# Substitutions in a nanobody against a DUF5666 protein

The target, a DUF5666 domain-containing protein from the Terrabacteria group: MLPAQASDRDAAPVGRMTVEGSDIICRGVVVARGPNLIVVLDTGETRIIIIISATTRFHGFRASWAALQANDRVVIVGQANGDGTVAAREVQVIGVSR

The starting nanobody: QVQLVESGGGLVQAGGSLRLSCAASGFVSSIRMTHWYRQAPGKEREWVAAIFTRSGSAHYADSVKGRFTISRDNAKNTVYLQMNSLKPEDTAVYYCNVDVQLSRDEKKSYWGQGTQVTVSS

The two are predicted to dock like this:
Amino acid sequence: MLPAQASDRDAAPVGRMTVEGSDIICRGVVVARGPNLIVVLDTGETRIIIIISATTRFHGFRASWAALQANDRVVIVGQANGDGTVAAREVQVIGVSR
Amino acid sequence: QVQLVESGGGLVQAGGSLRLSCAASGFVSSIRMTHWYRQAPGKEREWVAAIFTRSGSAHYADSVKGRFTISRDNAKNTVYLQMNSLKPEDTAVYYCNVDVQLSRDEKKSYWGQGTQVTVSS
Repeated sequence: MLPAQASDRDAAPVGRMTVEGSDIICRGVVVARGPNLIVVLDTGETRIIIIISATTRFHGFRASWAALQANDRVVIVGQANGDGTVAAREVQVIGVSR
Repeated sequence: QVQLVESGGGLVQAGGSLRLSCAASGFVSSIRMTHWYRQAPGKEREWVAAIFTRSGSAHYADSVKGRFTISRDNAKNTVYLQMNSLKPEDTAVYYCNVDVQLSRDEKKSYWGQGTQVTVSS
């Protein structure tokens, strides 16, 4: 479900994202990286811009920002930023390509 | 439903600049985010930049951050990619792509035909 405060497609994640309390949960595949971001393709074929910060924690098959790769499957827990992006608190890498 | 036409590609010397345009038509009010991708010969398609339609928030791949700027003219339903300090490795066909939300649960993306950028040394 979308957050209670979200009412617009640009202000909140769309597709298969869920809201649990104040958290946004995104599930998908990493398709790109920027300096402080990843682009995640969710199962609804929507791309989500995830902002990575110094406090973002990494878990699972890849345990750091530096180790994260394109085509990794991830679950992201974070918060909506209001500009359409999601600020990642945690990134769980649940699958890596072979 | 949404048609995209890229333009502005061409041949330019290394260090030069070029501005690409992506003109959208059709059901443009549903466009959530516009992306630029590129594909060099023999390589996979690579994400370059994106801009959110409503907020105007812009985001870039590592390889182009600081050299490329994505922007949007809402009145013309057109997204631009200003490419500065071009390098031979920027040579590619550049594609625009849009994410649209047709309903709360219905989403699609659309691709343009591409425009060639060639950067000579």

The site is a patch of target strands and adjoining loops. The nanobody's CDR1, CDR3 and framework Y37 gather around target R47. Its CDR2 covers target I49 and D83 to T85, and its framework W47 rests on target A32, L37 and V39.

All structures and binding outcomes here are computer predictions, not measurements. Residues are numbered sequentially along each chain, without an antibody numbering scheme. Every substitution is in the nanobody, and each candidate is compared with the reference, the best design so far.

## D99→G

Can D99→G be regarded as beneficial for engaging the target? No, it is predicted to be highly detrimental. In CDR3, D99 forms a salt bridge with target R47. Glycine has no side chain to pair with that positive charge, which probably explains why no reliable binding pose emerges.

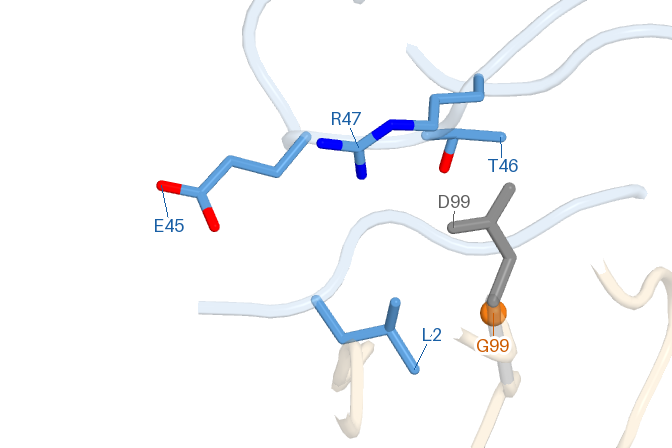
D99→G near target T46 and R47, with the old side chain gray, the new one orange and target residues blue, as in all close-ups. The close-ups each come from a single predicted structure, whose polar contacts are dashed; some don't hold up in repeat predictions, and the text doesn't count them.

## H35→Y and K107→D

Is this candidate better, worse or the same as the reference? Far worse, by prediction. H35 in CDR1 lies against target R47, while K107 in CDR3 only grazes target G44 and T46. With a larger ring at one position and a reversed charge at the other, the complex cannot be placed confidently. Either change could be responsible.

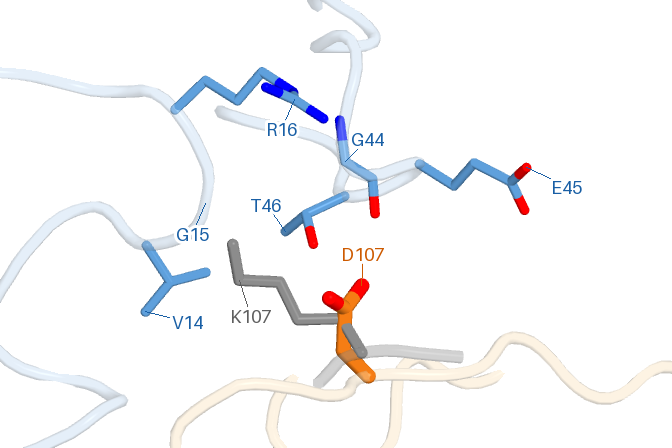
K107→D near target G44, E45 and T46, with the candidate laid onto the earlier pose.

## R32→N

How does R32→N alter the interaction with the target? The predicted interaction is greatly diminished. R32 in CDR1 hydrogen-bonds to the backbone of target R47, and the asparagine candidate has no dependable pose. Arginine's length or charge may matter here.

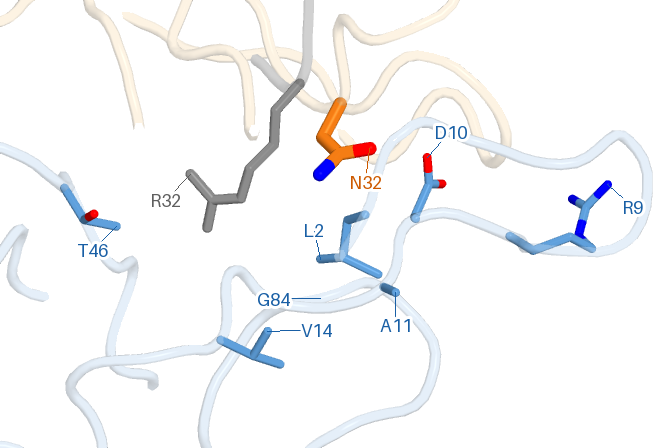
R32→N near target D10, V14 and T46.

## S30→D

Does S30→D benefit engagement of the target? Yes, it is predicted to be beneficial. Neither serine nor aspartate at this CDR1 position touches the target consistently, so the contacts do not explain the gain. The candidate becomes the reference.

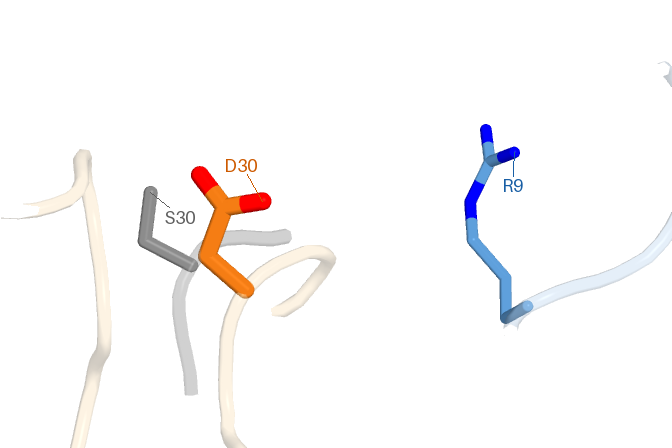
S30→D with target R9.

## R54→K

Is R54→K better, worse or the same for binding? The prediction is worse. R54 in CDR2 lies against target R9, bringing like charges together, whereas lysine forms a salt bridge with target D8. The exchange looks attractive, and the contacts leave the decline unexplained. R54 stays.

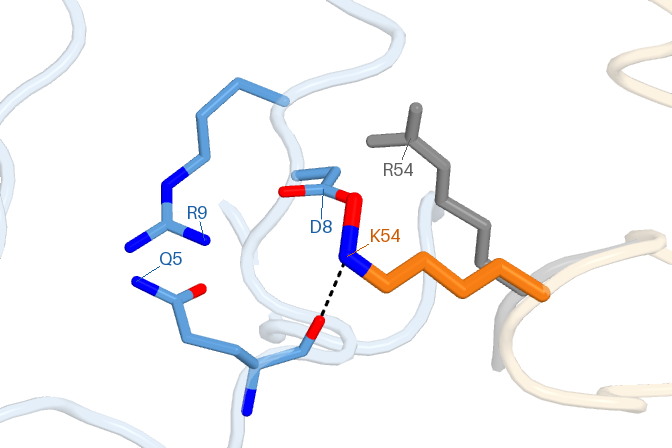
R54→K near target D8 and R9.

## V100→L and K107→Q

How do V100→L and K107→Q alter the interaction? The modelled interaction is enhanced. Both are in CDR3, where position 100 has no lasting target contact before or after. K107 hydrogen-bonds to the backbone of target G44 in the reference, while neutral glutamine rests on target T46 and hydrogen-bonds to it.

Nearby, nanobody Q101 gains contact with target V14, and nanobody R104 makes a backbone-to-backbone hydrogen bond with target G15. A closer fit of CDR3 may explain the gain, though neither substitution can be credited alone. Both are carried forward.

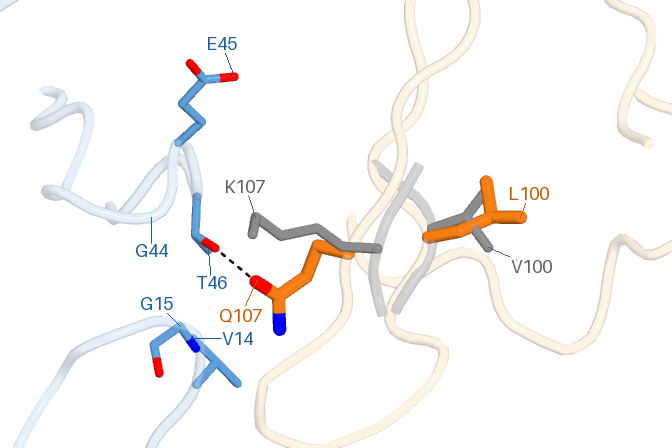
K107→Q and V100→L near target V14, G15, G44 and T46.

## D99→F and S109→Y

Can D99→F with S109→Y be considered beneficial? No, the pair is predicted to be severely detrimental. Phenylalanine cannot replace D99's salt bridge with target R47, and tyrosine adds bulk where CDR3's S109 only brushes that arginine. No credible pose results. The lost charge could suffice, as D99→G suggests, so tyrosine's own effect is unknown.

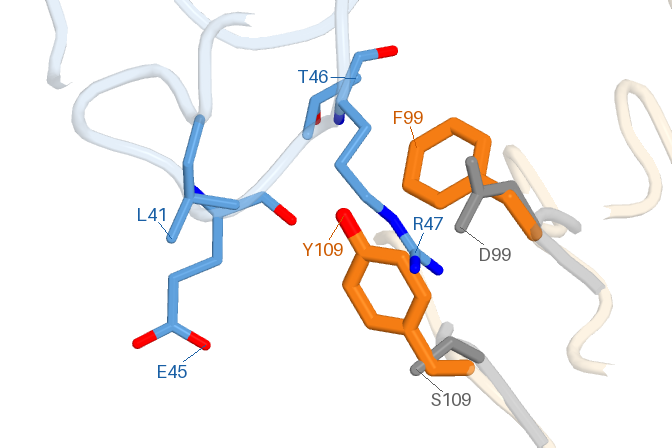
S109→Y and D99→F near target T46 and R47, with the candidate laid onto the earlier pose.

## R32→N and Q107→N

Is this pair better, worse or the same as the reference? Predicted binding is much worse. R32 touches target V14 and bonds to the backbone of target R47, while Q107 bonds to target T46. Both side chains become shorter, and the pose becomes uncertain. R32→N has already had this effect alone, so little can be concluded about Q107→N.

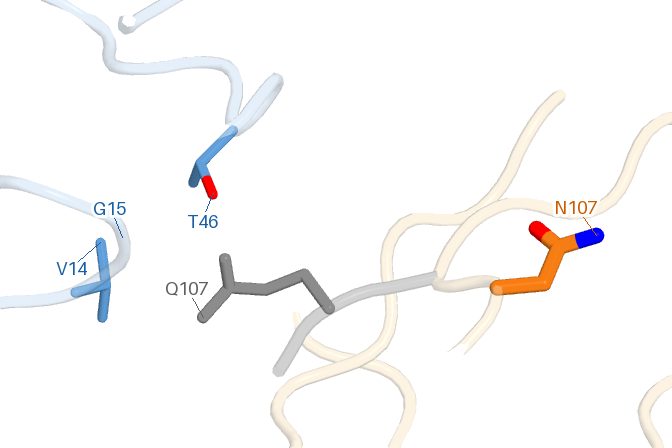
Q107→N near target V14, G15 and T46, with the candidate laid onto the earlier pose.

## D105→N

What does D105→N do to the interaction? It leaves the predicted interaction essentially unaltered. Both residues at this CDR3 position merely skim target G15, so the charge seems to matter little. The reference keeps D105.

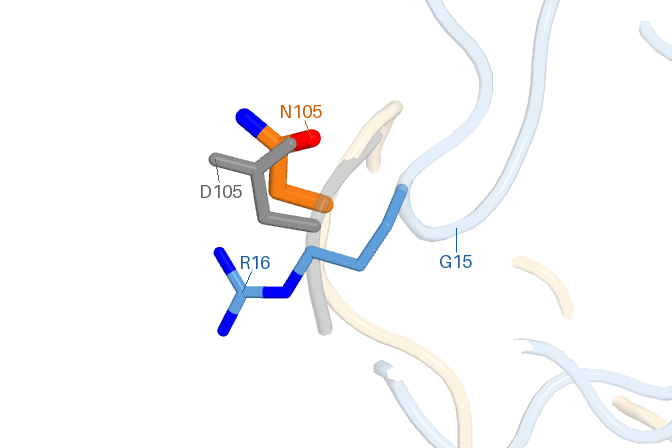
D105→N near target G15 and R16.

## R32→V and H35→Y

Do R32→V and H35→Y benefit engagement? No, they are computed to be strongly detrimental. The original CDR1 residues both contact target R47, and R32 also meets target V14. The candidate adopts a different pose, with valine on target Q92 and tyrosine on target I25, R27 and V75. Together the changes appear to undo the original fit, but their shares cannot be separated.

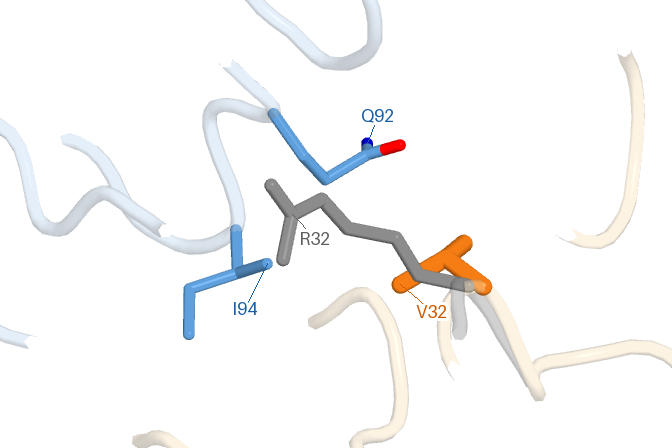
R32→V near target Q92 and I94, with the old binder laid onto the new pose.

## F52→N

Is F52→N better, worse or the same for binding? Far worse, in the prediction. The ring of F52 in CDR2 covers target I49, G84 and T85. Small, polar asparagine is probably a poor substitute on this largely nonpolar surface, and no convincing pose is found.

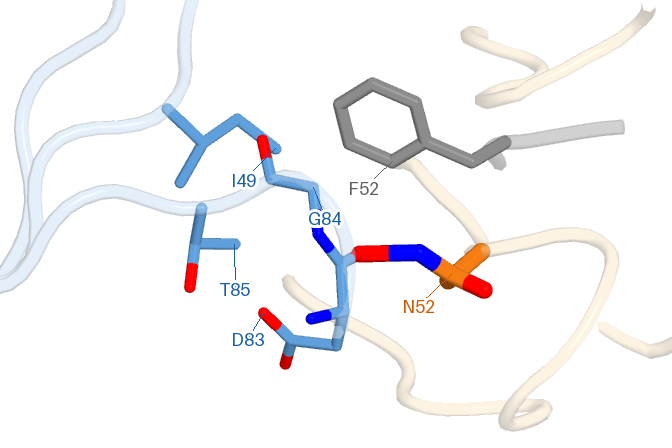
F52→N near target I49, G84 and T85.

## N97→V

How does N97→V alter the interaction? The predicted interaction is enhanced. N97, at the base of CDR3, hydrogen-bonds to target R47, which valine scarcely touches. Nanobody H35 gains a hydrogen bond to that arginine, while nanobody Y37 loses its own and nanobody Q107 loses its bond to target T46.

These exchanges do not clearly explain the gain, although valine's preference for strands might steady the base of the loop. V97 joins the reference.

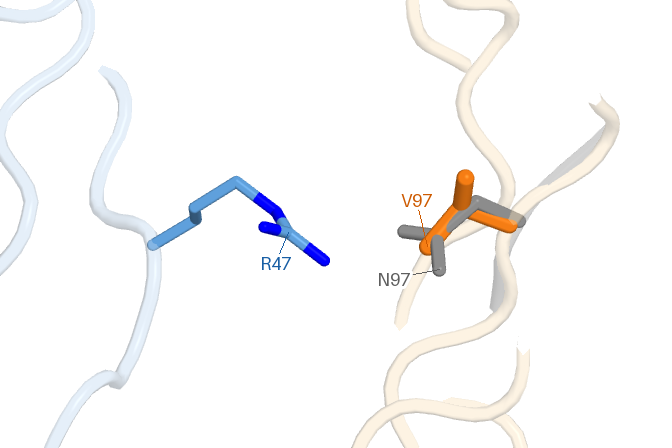
N97→V beside target R47.

## V97→N and D99→N

Can V97→N with D99→N be regarded as beneficial? No, the expected effect is highly detrimental. V97 has only marginal contact with target R47, while D99 supplies the salt bridge, and the new pair yields no trustworthy pose. Earlier references accommodate N97, so suspicion falls on D99→N, which keeps aspartate's shape but removes its charge.

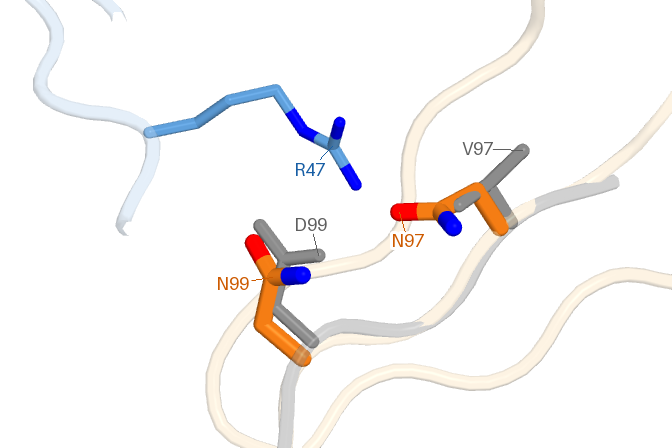
D99→N and V97→N beside target R47, with the candidate laid onto the earlier pose.

## S57→A and S103→T

Is this candidate better, worse or the same as the reference? Much worse, as modelled. S57 in CDR2 hydrogen-bonds to target D83, which alanine hardly reaches, and nanobody S55 also loses its bond to that residue's backbone. Position 103 in CDR3 makes no consistent contact either way.

Elsewhere, nanobody R32 regains contact with target V14, and the hydrogen bond to target R47 passes from nanobody H35 to Y37. The loosened hold on target D83 is the likelier cause, though S103→T cannot be excluded.

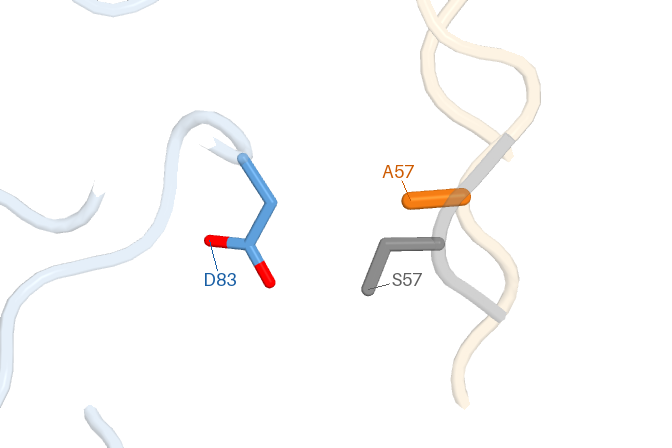
S57→A beside target D83.

## D30→S

How does D30→S alter the interaction? The computed interaction is enhanced. Position 30 still has no steady target contact, but nanobody R32 gains contact with target V14 and a hydrogen bond to target T46. At target R47, nanobody Y37 gains a hydrogen bond, H35 loses one and M33 loses contact.

Since the opposite substitution is favored in the starting design, any effect seems indirect and dependent on the surrounding sequence. S30 returns to the reference.

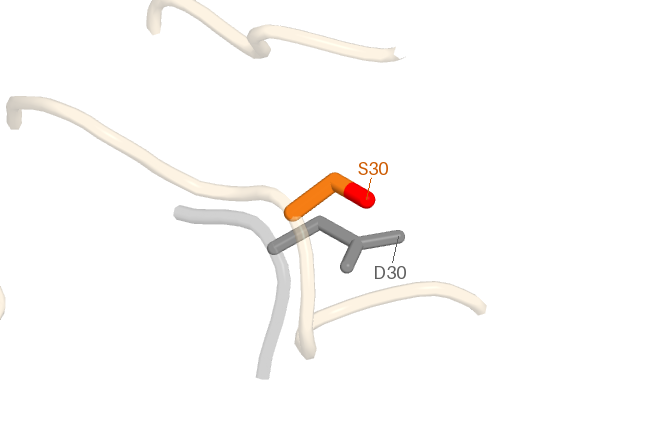
D30→S, with no target residue close enough to be drawn.

## D99→L

Does D99→L benefit engagement of the target? No, it is predicted to be very detrimental. D99 now makes a hydrogen bond to the backbone of target R47 as well as the salt bridge. Leucine is similar in size but nonpolar, and gives no reliable pose. Filling the space is apparently not enough without the negative charge.

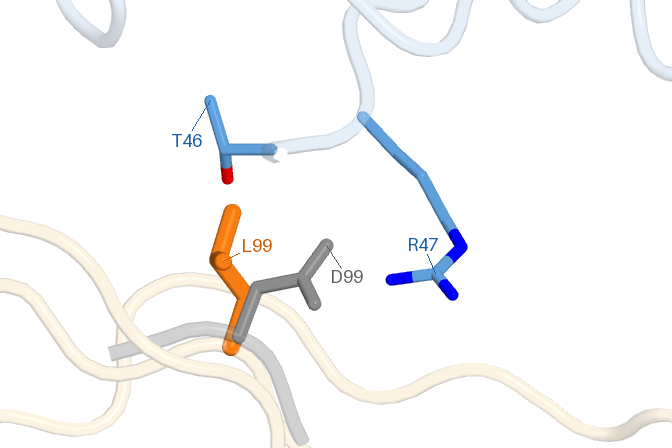
D99→L near target T46 and R47, with the candidate laid onto the earlier pose.

## S57→Y

Is S57→Y better, worse or the same for binding? It is predicted to be far worse. Serine sits against target D83 and hydrogen-bonds to it, whereas the tyrosine candidate cannot be positioned with confidence. Tyrosine also has a hydroxyl, but its ring probably carries that group too far out for such a close fit.

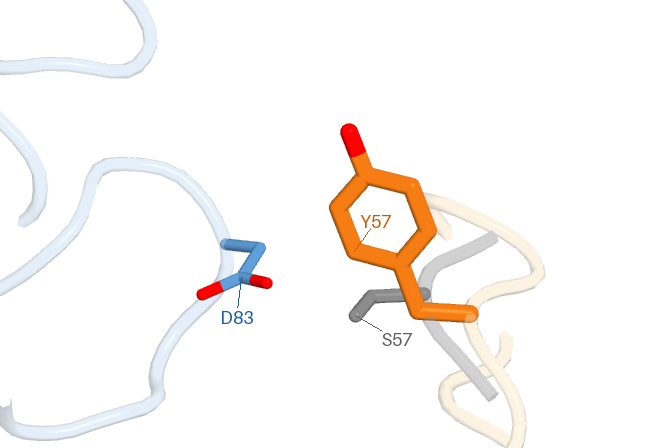
S57→Y beside target D83.

## R32→Y

How does R32→Y alter the interaction? The predicted interaction is sharply diminished. Tyrosine keeps the contact with target V14 and the bond to the backbone of target R47, but touches target T46 without arginine's hydrogen bond.

Nanobody M33 gains contact with target R47, and nanobody Q101 bonds to the backbone of target G15. However, nanobody R104 and Q107 lose their packing against target P13 and T46, respectively. With so much retained, the contacts only partly explain the drop.

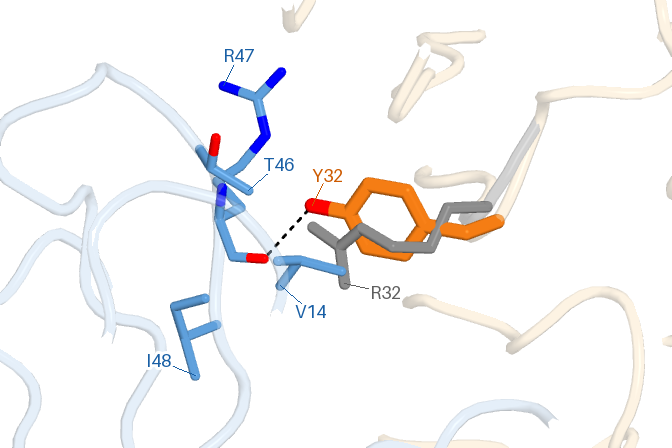
R32→Y near target V14, T46 and R47.

## The resulting design

The best design overall is the reference reached with D30→S: QVQLVESGGGLVQAGGSLRLSCAASGFVSSIRMTHWYRQAPGKEREWVAAIFTRSGSAHYADSVKGRFTISRDNAKNTVYLQMNSLKPEDTAVYYCVVDLQLSRDEQKSYWGQGTQVTVSS

It differs from the start by N97→V, V100→L and K107→Q, all in CDR3. Its predicted binding is far better than the starting design's, and its interface is modelled with confidence.

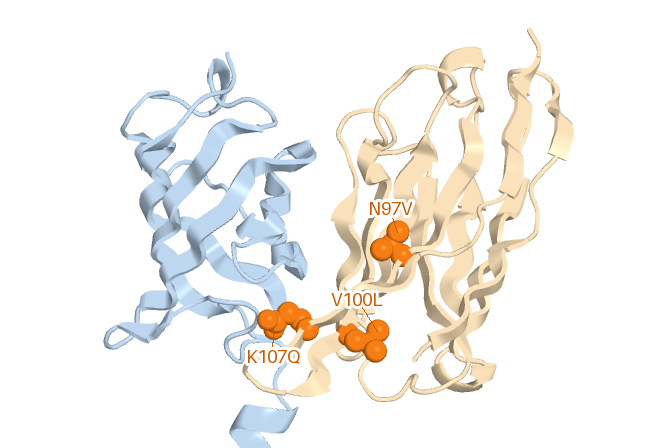
The whole final complex, with the target pale blue, the nanobody pale orange and side chains that differ from the start as orange spheres.

## What this target wants from a binder

The predictions favor a negative charge facing target R47, supplied by nanobody D99, with H35, Y37 and S109 around it. They favor arginine at nanobody position 32, reaching target V14, T46 and the R47 backbone.

In CDR2, they favor the nonpolar ring of F52 over target I49, G84 and T85, a small hydroxyl at position 57 beside target D83, and arginine over lysine at 54. Nanobody W47 and H59 cover the neighboring hydrophobic surface around target L37, though neither is varied here.

In CDR3, they favor valine at 97 and the combination of L100 and Q107, with the loop lying along target P13 to M17. Nanobody position 105 tolerates losing its charge, and the preference at 30 depends on context.

The changes to avoid, by these predictions, are neutralizing D99, replacing R32, making position 52 small and polar, and adding bulk at 57. H35→Y and S57→A are also suspect, although neither is tested alone.